# Antibody Fv variants against an HTH cro/C1-type domain-containing protein

Target sequence: MQSPLRILRKSQGMTLSCVAKGVDIDPGNLSRIERGQQIASLDIAERLVRFFSGKINELEILYPHRYSNCTGASTDIKPQE

Starting Fv, with heavy (HC) and light (LC) chains each numbered sequentially: VH: QVQLVQSGAEVKKPGASVKVSCKGSGYNFTDYDLHWVRQAPGQRLEWIGEIFPLSGSEYYNQKFKGRVTLTVDISASTAYMELSSLRSEDTAVYYCARQTFDDDDDLSFDVWGQGTLVTVSS VL: DVVMTQSPLSLPVTPGEPASISCRSSQSLEGLFGPTGLNWYLQKPGQSPQLLIYGVSNRFSGVPDRFSGSGSGTDFTLKISRVEAEDVGVYYCMQAFQNQITFGQGTKVEIK

This is the structural model for those sequences.
């Protein structure tokens, strides 16, 4: 399945390289963040939220498994502060 | 056309170092990660590490930790791999490879250099 | 680290016959997010590797449709429906699911 960030990026027809340049990170890092194999820093998460004009929030970027629509895999999760 | 062109063959003695270059052309060098892979005679391909040219960020195969250094010169569109404390077991062909970032494929190597033979012998 | 095991290691074929290559990983390559990180490369004699199949089953641009990939979890297969003389070489599977990338031993396909 795809993370909320990857779904949003693809829904806007944007490439990994385009978004990565827009937020000043490596496209490999963005790929790993979208695949849940690397956790974005708070600074990178904030830059991604601004890049997408708030259509995604930091929690969806930092904790994608909490916001996935997986049957029997993830439950609804309360945001952590 | 998109190309990765590597430096020529090297012959080294045990304990020396080697520095292999990889020049990218035909694409925006800072848009893609570069990987280094080697192949000893009769053996499988072995991943050495990766570098992202724009930031200089590096990730290494733990097997080579402390012996390999990856660098880039963005102005020359060239990446370098330096392997130190060479042993006869390091005799191999060394390849650079570009990681693709297509939406359907962001995990494969779509362009490879021609390879650089490094021979380590006494 | 993920160990990739190919079989057979040597595969002599007659032109026009099918060929099948197995690749098994020591742990699942299935993540919650993103594509399965299982790719296939061909190294023709005297050449560097070239990408054939990415994400288990997707042919890279310019790869003939006689090549197909399948599998899931830990078991993956590359098939060549009708082997041609130009298909000789060593085929490698590669996992990129984890940051520590690993390859199979290779399968040498040759004309008998």
């Amino acid at each position: 399945m795809q993370s909320p960030l990857r779904i949003l990026r693809k829904s806007q027809g944007m490439t990994l390289s385009c978004v990565a340049k827009g937020v000043d990170i490596d496209p490999g890092n963005l790929s790993r963040i979208e695949r849940g194999q690397q956790i974005a820093s708070l600074d990178i998460a904030e830059r991604l939220v601004r890049f997408f004009s708030g259509k995604i929030n930091e929690l969806e970027i930092l904790y994608p498994h909490r916001y996935s629509n997986c049957t029997g895999a993830s439950t609804d999760i309360k945001p952590q502060e | 056309q998109v190309q990765l062109v590597q430096s020529g063959a090297e012959v080294k003695k045990p304990g020396a170092s080697v520095k292999v270059s990889c020049k990218g052309s035909g694409y925006n060098f800072t848009d893609y990660d570069l990987h280094w892979v080697r192949q000893a005679p009769g053996q499988r391909l072995e991943w050495i590490g990766e570098i992202f040219p724009l930031s200089g960020s590096e990730y290494y195969n733990q097997k080579f930790k402390g012996r390999v250094t990856l660098t880039v010169d963005i102005s020359a569109s060239t990446a370098y791999m330096e392997l130190s404390s060479l042993r006869s077991e390091d005799t191999a062909v060394y390849y650079c490879a570009r990681q693709t970032f297509d939406d359907d494929d962001d995990l494969s190597f779509d362009v490879w250099g021609q390879g650089t033979l490094v021979t380590v012998s006494s | 680290d993920v160990v990739m095991t190919q079989s057979p290691l040597s595969l002599p074929v007659t032109p026009g016959e099918p060929a099948s290559i197995s690749c098994r990983s020591s742990q699942s390559l299935e993540g919650l997010f993103g594509p399965t990180g299982l790719n296939w490369y061909l190294q023709k004699p005297g050449q560097s590797p070239q990408l054939l199949i990415y994400g288990v089953s997707n042919r890279f641009s310019g790869v003939p449709d006689r090549f197909s990939g399948s599998g899931s979890g830990t078991d993956f297969t590359l098939k060549i429906s009708r082997v041609e003389a130009e298909d000789v070489g060593v085929y490698y599977c590669m996992q990129a699911f984890q940051n520590q990338i690993t390859f199979g031993q290779g399968t040498k396909v040759e004309i008998k």

All structures and effects on binding described here were computed predictions, and none was measured.

## Round 1: HC F52G

HC F52G ranked far higher than the start and became the working design. The CDR-H2 phenylalanine had rested against target D26 and P27, whereas glycine only grazed D26. HC L54 and S55 gained backbone hydrogen bonds to target D26, and HC L54 reached target D24. The ring had probably held the loop away from the aspartate.

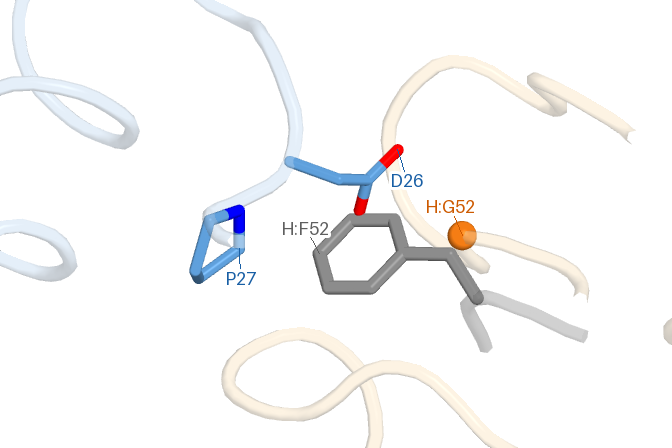
HC F52G near target D26 and P27, with the old side chain in gray, the new residue in orange and target residues in blue. Throughout, dashed lines are the polar contacts of just the one model drawn; the text goes by what most predictions agree on, which may be fewer bonds.

## Round 2: HC D104A

HC D104A raised the ranking and was carried forward. The CDR-H3 aspartate had made a backbone hydrogen bond to target R6, and alanine kept no persistent contact. Elsewhere, hydrogen bonds formed from HC T30 to target K21 and from the HC G56 backbone to target D26, while some other contacts lapsed. Removing a charge from this very acidic loop may have eased internal repulsion and let the Fv settle better.

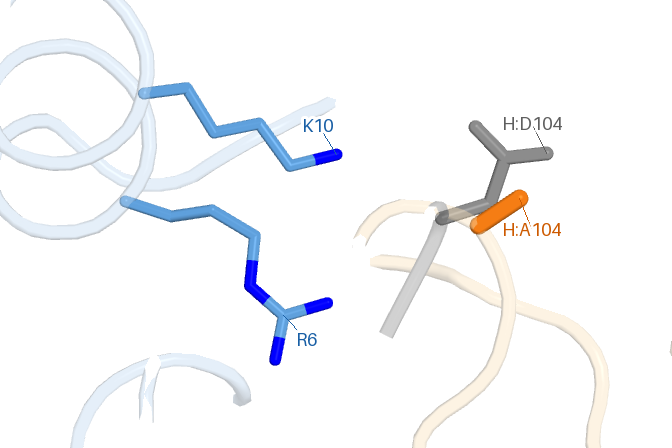
HC D104A with target R6 and K10.

## Round 3: HC S57T

The ranking hardly moved with HC S57T, so serine stayed. Threonine preserved this CDR-H2 position's backbone and side-chain hydrogen bonds to target D26 but lost the one to N29, which therefore seemed dispensable.

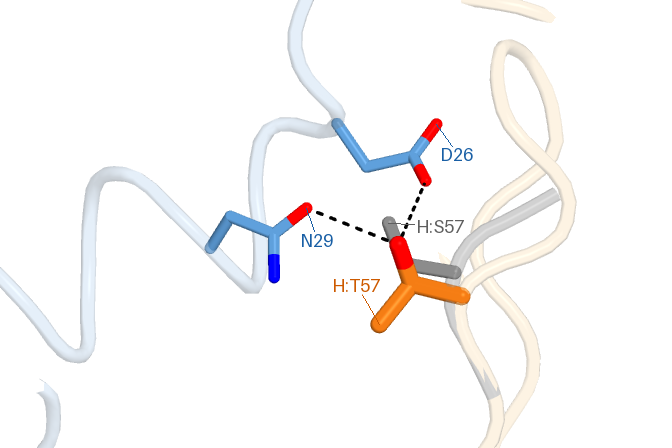
HC S57T beside target D26 and N29.

## Round 4: HC Y32F

HC Y32F ranked lower and was dropped. The CDR-H1 tyrosine had only brushed target P27, and phenylalanine made no lasting contact, so direct interactions explained little. Nearby, HC T30 lost its hydrogen bond to target K21 and HC D31 let go of target S17, suggesting that the hydroxyl helped position the loop.

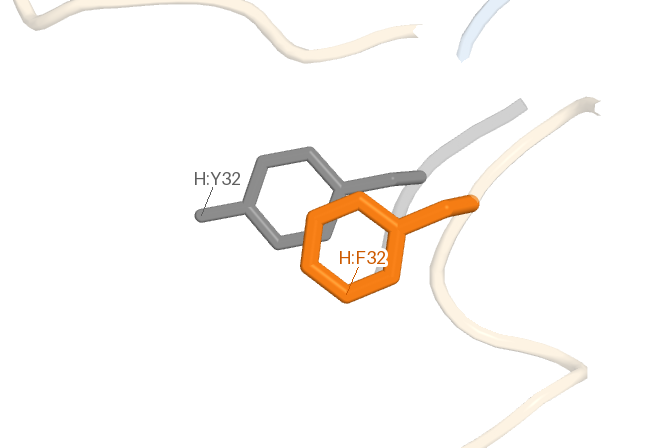
HC Y32F, with no target residue near enough to be drawn.

## Round 5: HC Y59E

With HC Y59E, the variant ranked far lower than the working design. The CDR-H2 tyrosine had lain against target R32 and hydrogen-bonded to N29 and Q38. Glutamate formed a salt bridge with target R32 but gave up those hydrogen bonds. Because HC E50 already paired with that arginine, another acid was probably poor compensation.

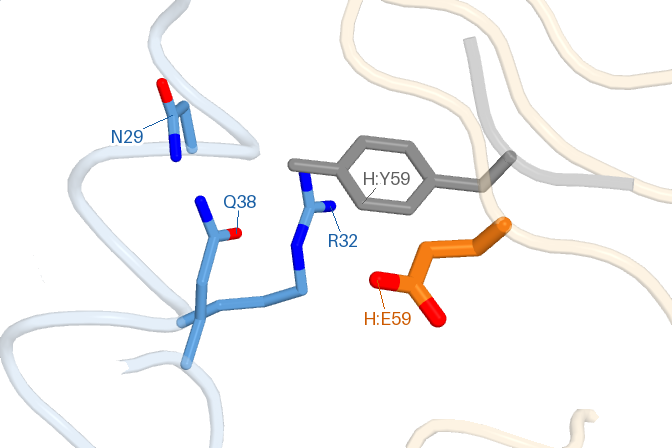
HC Y59E among target N29, R32 and Q38.

## Round 6: HC L54G

HC L54G also ranked far lower and was discarded. Leucine had contacted target K21 and D24 and made a backbone hydrogen bond to D26, which glycine merely skimmed. The backbones of HC G56 and S57 released target D26 too. Without a side chain here, CDR-H2 may have been too flexible to cradle the aspartate.

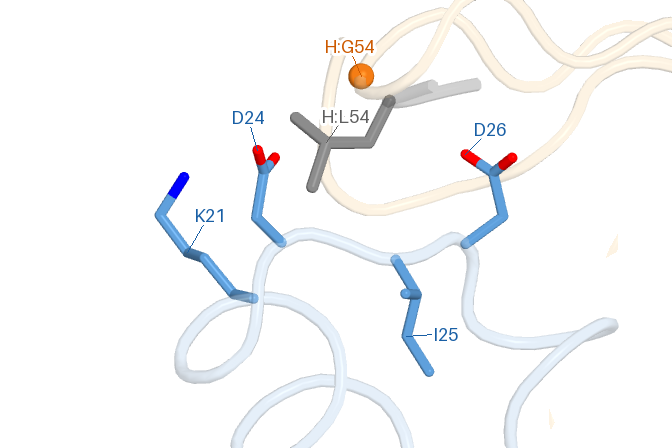
HC L54G with target K21, D24, I25 and D26.

## Round 7: LC F33N

A far lower ranking followed LC F33N, which was not kept. The CDR-L1 phenylalanine had nestled among target M1, Q2, S3, R35, P64, H65 and S68. Asparagine held none of these contacts, the Fv shifted on the target, and HC T30 and D31 lost hydrogen bonds. The ring appeared to be an anchor that a small polar amide could not replace.

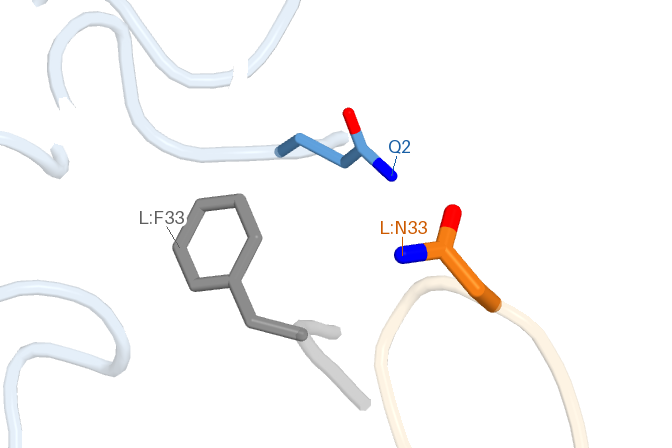
LC F33N near target Q2, with the old binder superposed on the new pose.

## Round 8: HC S55R

HC S55R ranked higher and joined HC F52G/D104A in the working design. The CDR-H2 serine had hydrogen-bonded to the backbone of target D24. Arginine instead formed a salt bridge with that aspartate and lay along target D24 and I25, retaining the backbone bond to D26. HC P53 also met target P27. Both length and positive charge plausibly suited this acidic stretch.

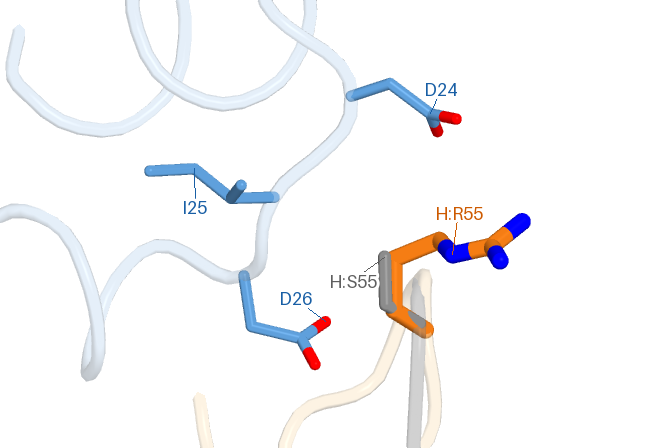
HC S55R alongside target D24, I25 and D26.

## Round 9: HC L54Q

HC L54Q ranked level with the working design, and leucine was retained. Glutamine traded contact with target K21 for a hydrogen bond to D24 and kept the backbone bond to D26. Set beside the glycine result, this suggested that supporting the loop's shape mattered more than hydrophobicity.

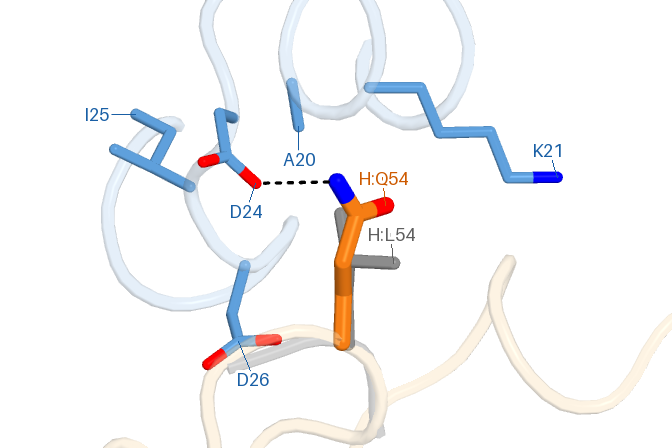
HC L54Q with target A20, K21, D24, I25 and D26.

## Round 10: HC D31T

The HC D31T variant ranked far lower and was set aside. The CDR-H1 aspartate had formed a salt bridge with target K21 and both touched and backbone-bonded to S17. Threonine made only glancing contact with target P27, and the pose changed. A neutral side chain probably could not hold the loop at the lysine.

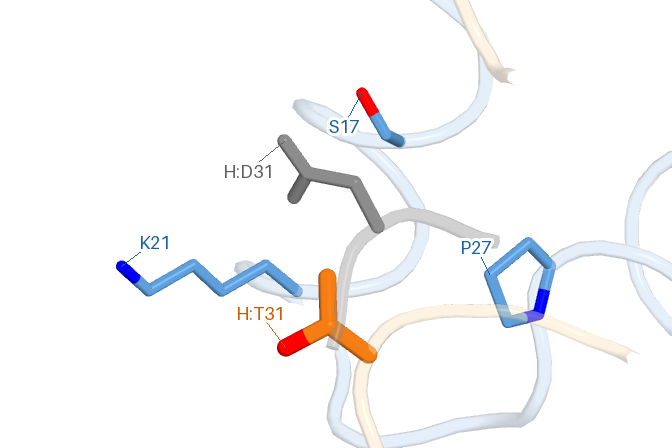
HC D31T near target S17, K21 and P27.

## Round 11: HC G52F

HC G52F, which restored the starting residue, ranked far lower, so glycine remained. Glycine had sat just within reach of target D26. With phenylalanine, the complex could not be modelled reliably, leaving no contacts to interpret, although the result agreed with the crowding inferred in round 1.

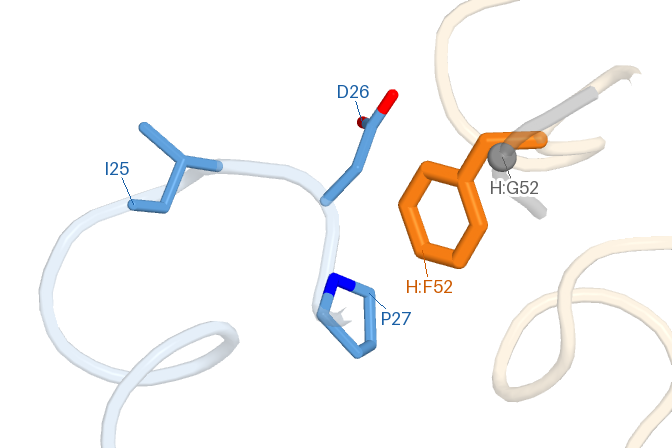
HC G52F with target I25, D26 and P27.

## Round 12: LC F33Q

LC F33Q lowered the ranking and was not adopted. Like asparagine, glutamine failed to engage the patch around target M1, R35 and H65, and HC D33 now approached the like-charged target D26. The penalty was smaller, but the longer amide still seemed unable to supply the ring's broad nonpolar face.

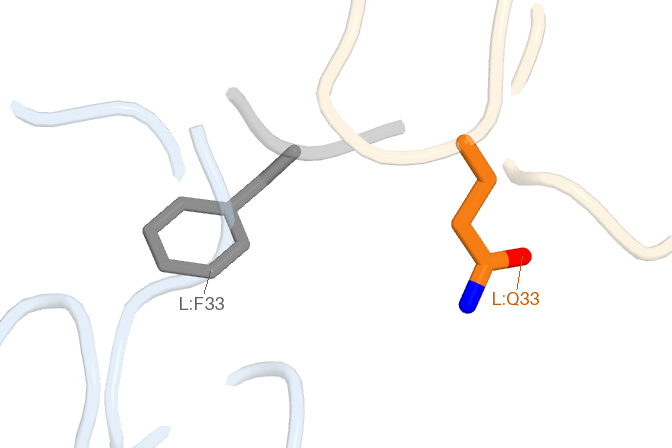
LC F33Q, with the old binder superposed on the new pose and no target residue close enough to draw.

## Round 13: HC G52P

HC G52P ranked far lower, leaving the working design as it was. Proline pressed against target D26 more than glycine had, but HC P53 lost contact with target D26 and P27, and HC D33 came unfavorably near target D26. Added bulk or a constrained backbone probably distorted the loop.

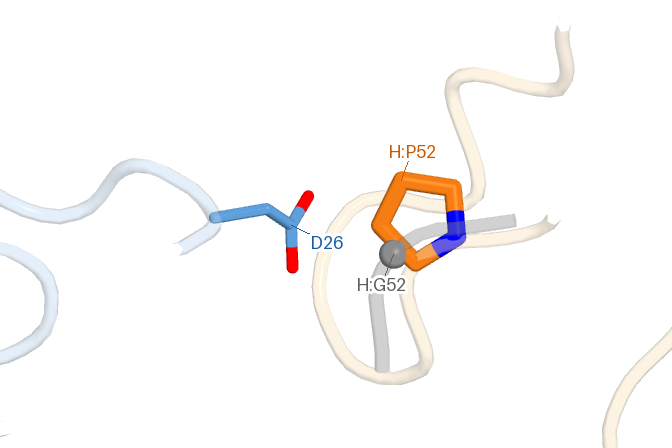
HC G52P beside target D26.

## Round 14: HC T30Y

HC T30Y ranked lower and was left out. The CDR-H1 threonine had hydrogen-bonded to target K21, whereas tyrosine only brushed P27. HC L54 also moved from target K21 to D24. Loss of a polar partner for the lysine was the likeliest cost.

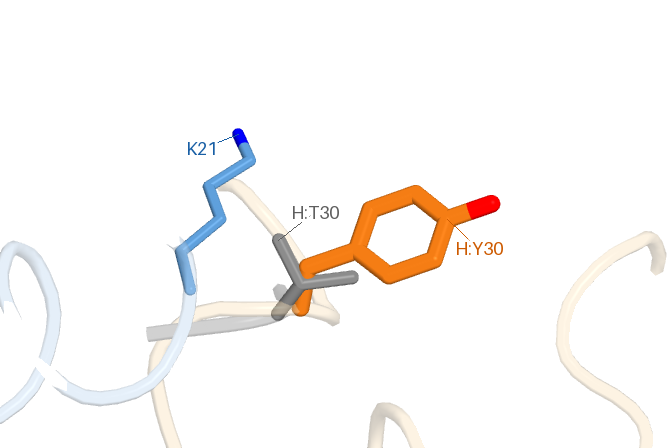
HC T30Y with target K21.

## Round 15: HC N28P

HC N28P made no appreciable difference to the ranking and was not carried forward. The CDR-H1 asparagine had been marginally in contact with target K21, and proline had no regular partner, consistent with a peripheral position.

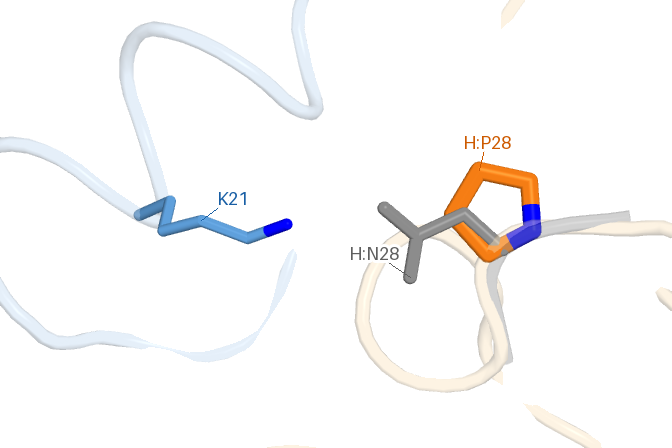
HC N28P near target K21.

## Round 16: HC T30E

HC T30E ranked on a par with the working design, which kept threonine. A salt bridge replaced the hydrogen bond to target K21. HC L54 switched partners just as it had with HC T30Y, suggesting that the polar link to the lysine was what separated these outcomes.

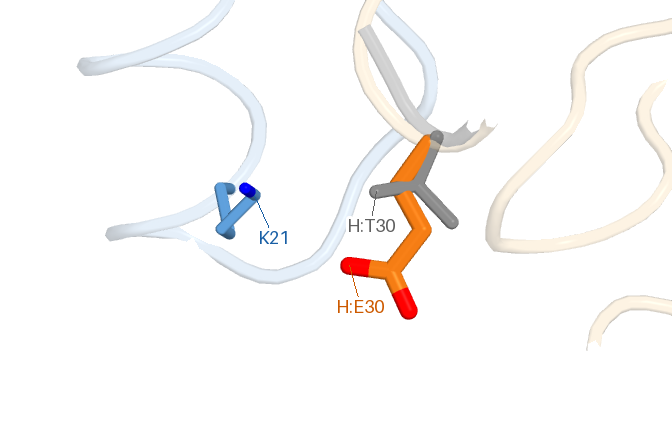
HC T30E beside target K21.

## Round 17: LC L32V

The ranking was essentially unchanged by LC L32V, and leucine stayed. Valine in CDR-L1 still touched target M1 and kept the main-chain hydrogen bond with it, but no longer reached H65 or S68. Those contacts apparently added little.

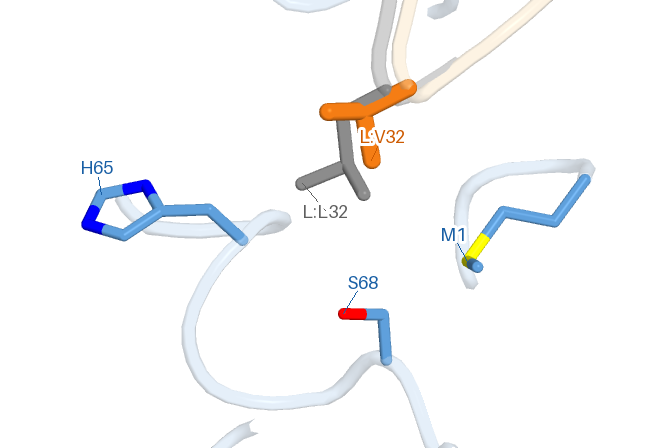
LC L32V with target M1, H65 and S68.

## The resulting design

The best design overall carried HC F52G/S55R/D104A. It ranked far higher than the start, and its interface was predicted with confidence.

Final sequence: VH: QVQLVQSGAEVKKPGASVKVSCKGSGYNFTDYDLHWVRQAPGQRLEWIGEIGPLRGSEYYNQKFKGRVTLTVDISASTAYMELSSLRSEDTAVYYCARQTFDDADDLSFDVWGQGTLVTVSS VL: DVVMTQSPLSLPVTPGEPASISCRSSQSLEGLFGPTGLNWYLQKPGQSPQLLIYGVSNRFSGVPDRFSGSGSGTDFTLKISRVEAEDVGVYYCMQAFQNQITFGQGTKVEIK

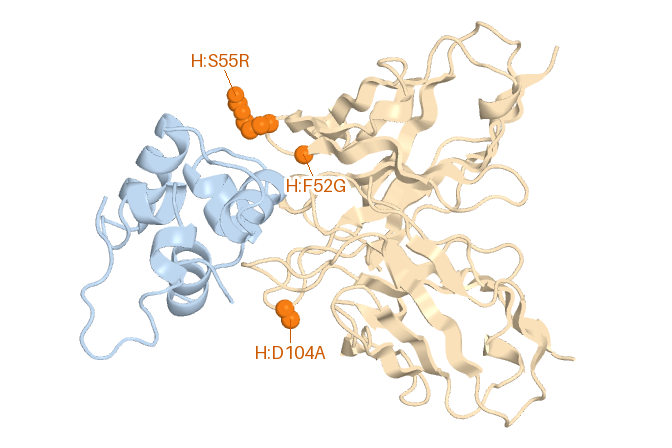
The final complex, with the target in pale blue, the binder in pale orange and side chains that differ from the start as orange spheres.

## What the predictions favored

Around target D26, the predictions favored a CDR-H2 loop that could offer its backbone for hydrogen bonding. This went with glycine at HC 52, leucine or glutamine at HC 54, and serine or threonine at HC 57. Arginine at HC 55 complemented target D24, and tyrosine at HC 59 spanned target N29, R32 and Q38.

Target K21 was best served by aspartate at HC 31 and threonine or glutamate at HC 30, with tyrosine kept at HC 32. The patch around target M1, R35 and H65 favored phenylalanine at LC 33. In CDR-H3, alanine was preferred to aspartate at HC 104. HC F101 covered target L16 and P27, and HC E50, D103 and D106 paired with target arginines, although these positions were never varied.

The changes to avoid for predicted binding were bulk or proline at HC 52, glycine at HC 54, polar amides at LC 33, loss of the polar links to target K21, and exchange of the HC Y59 hydrogen bonds for another salt bridge.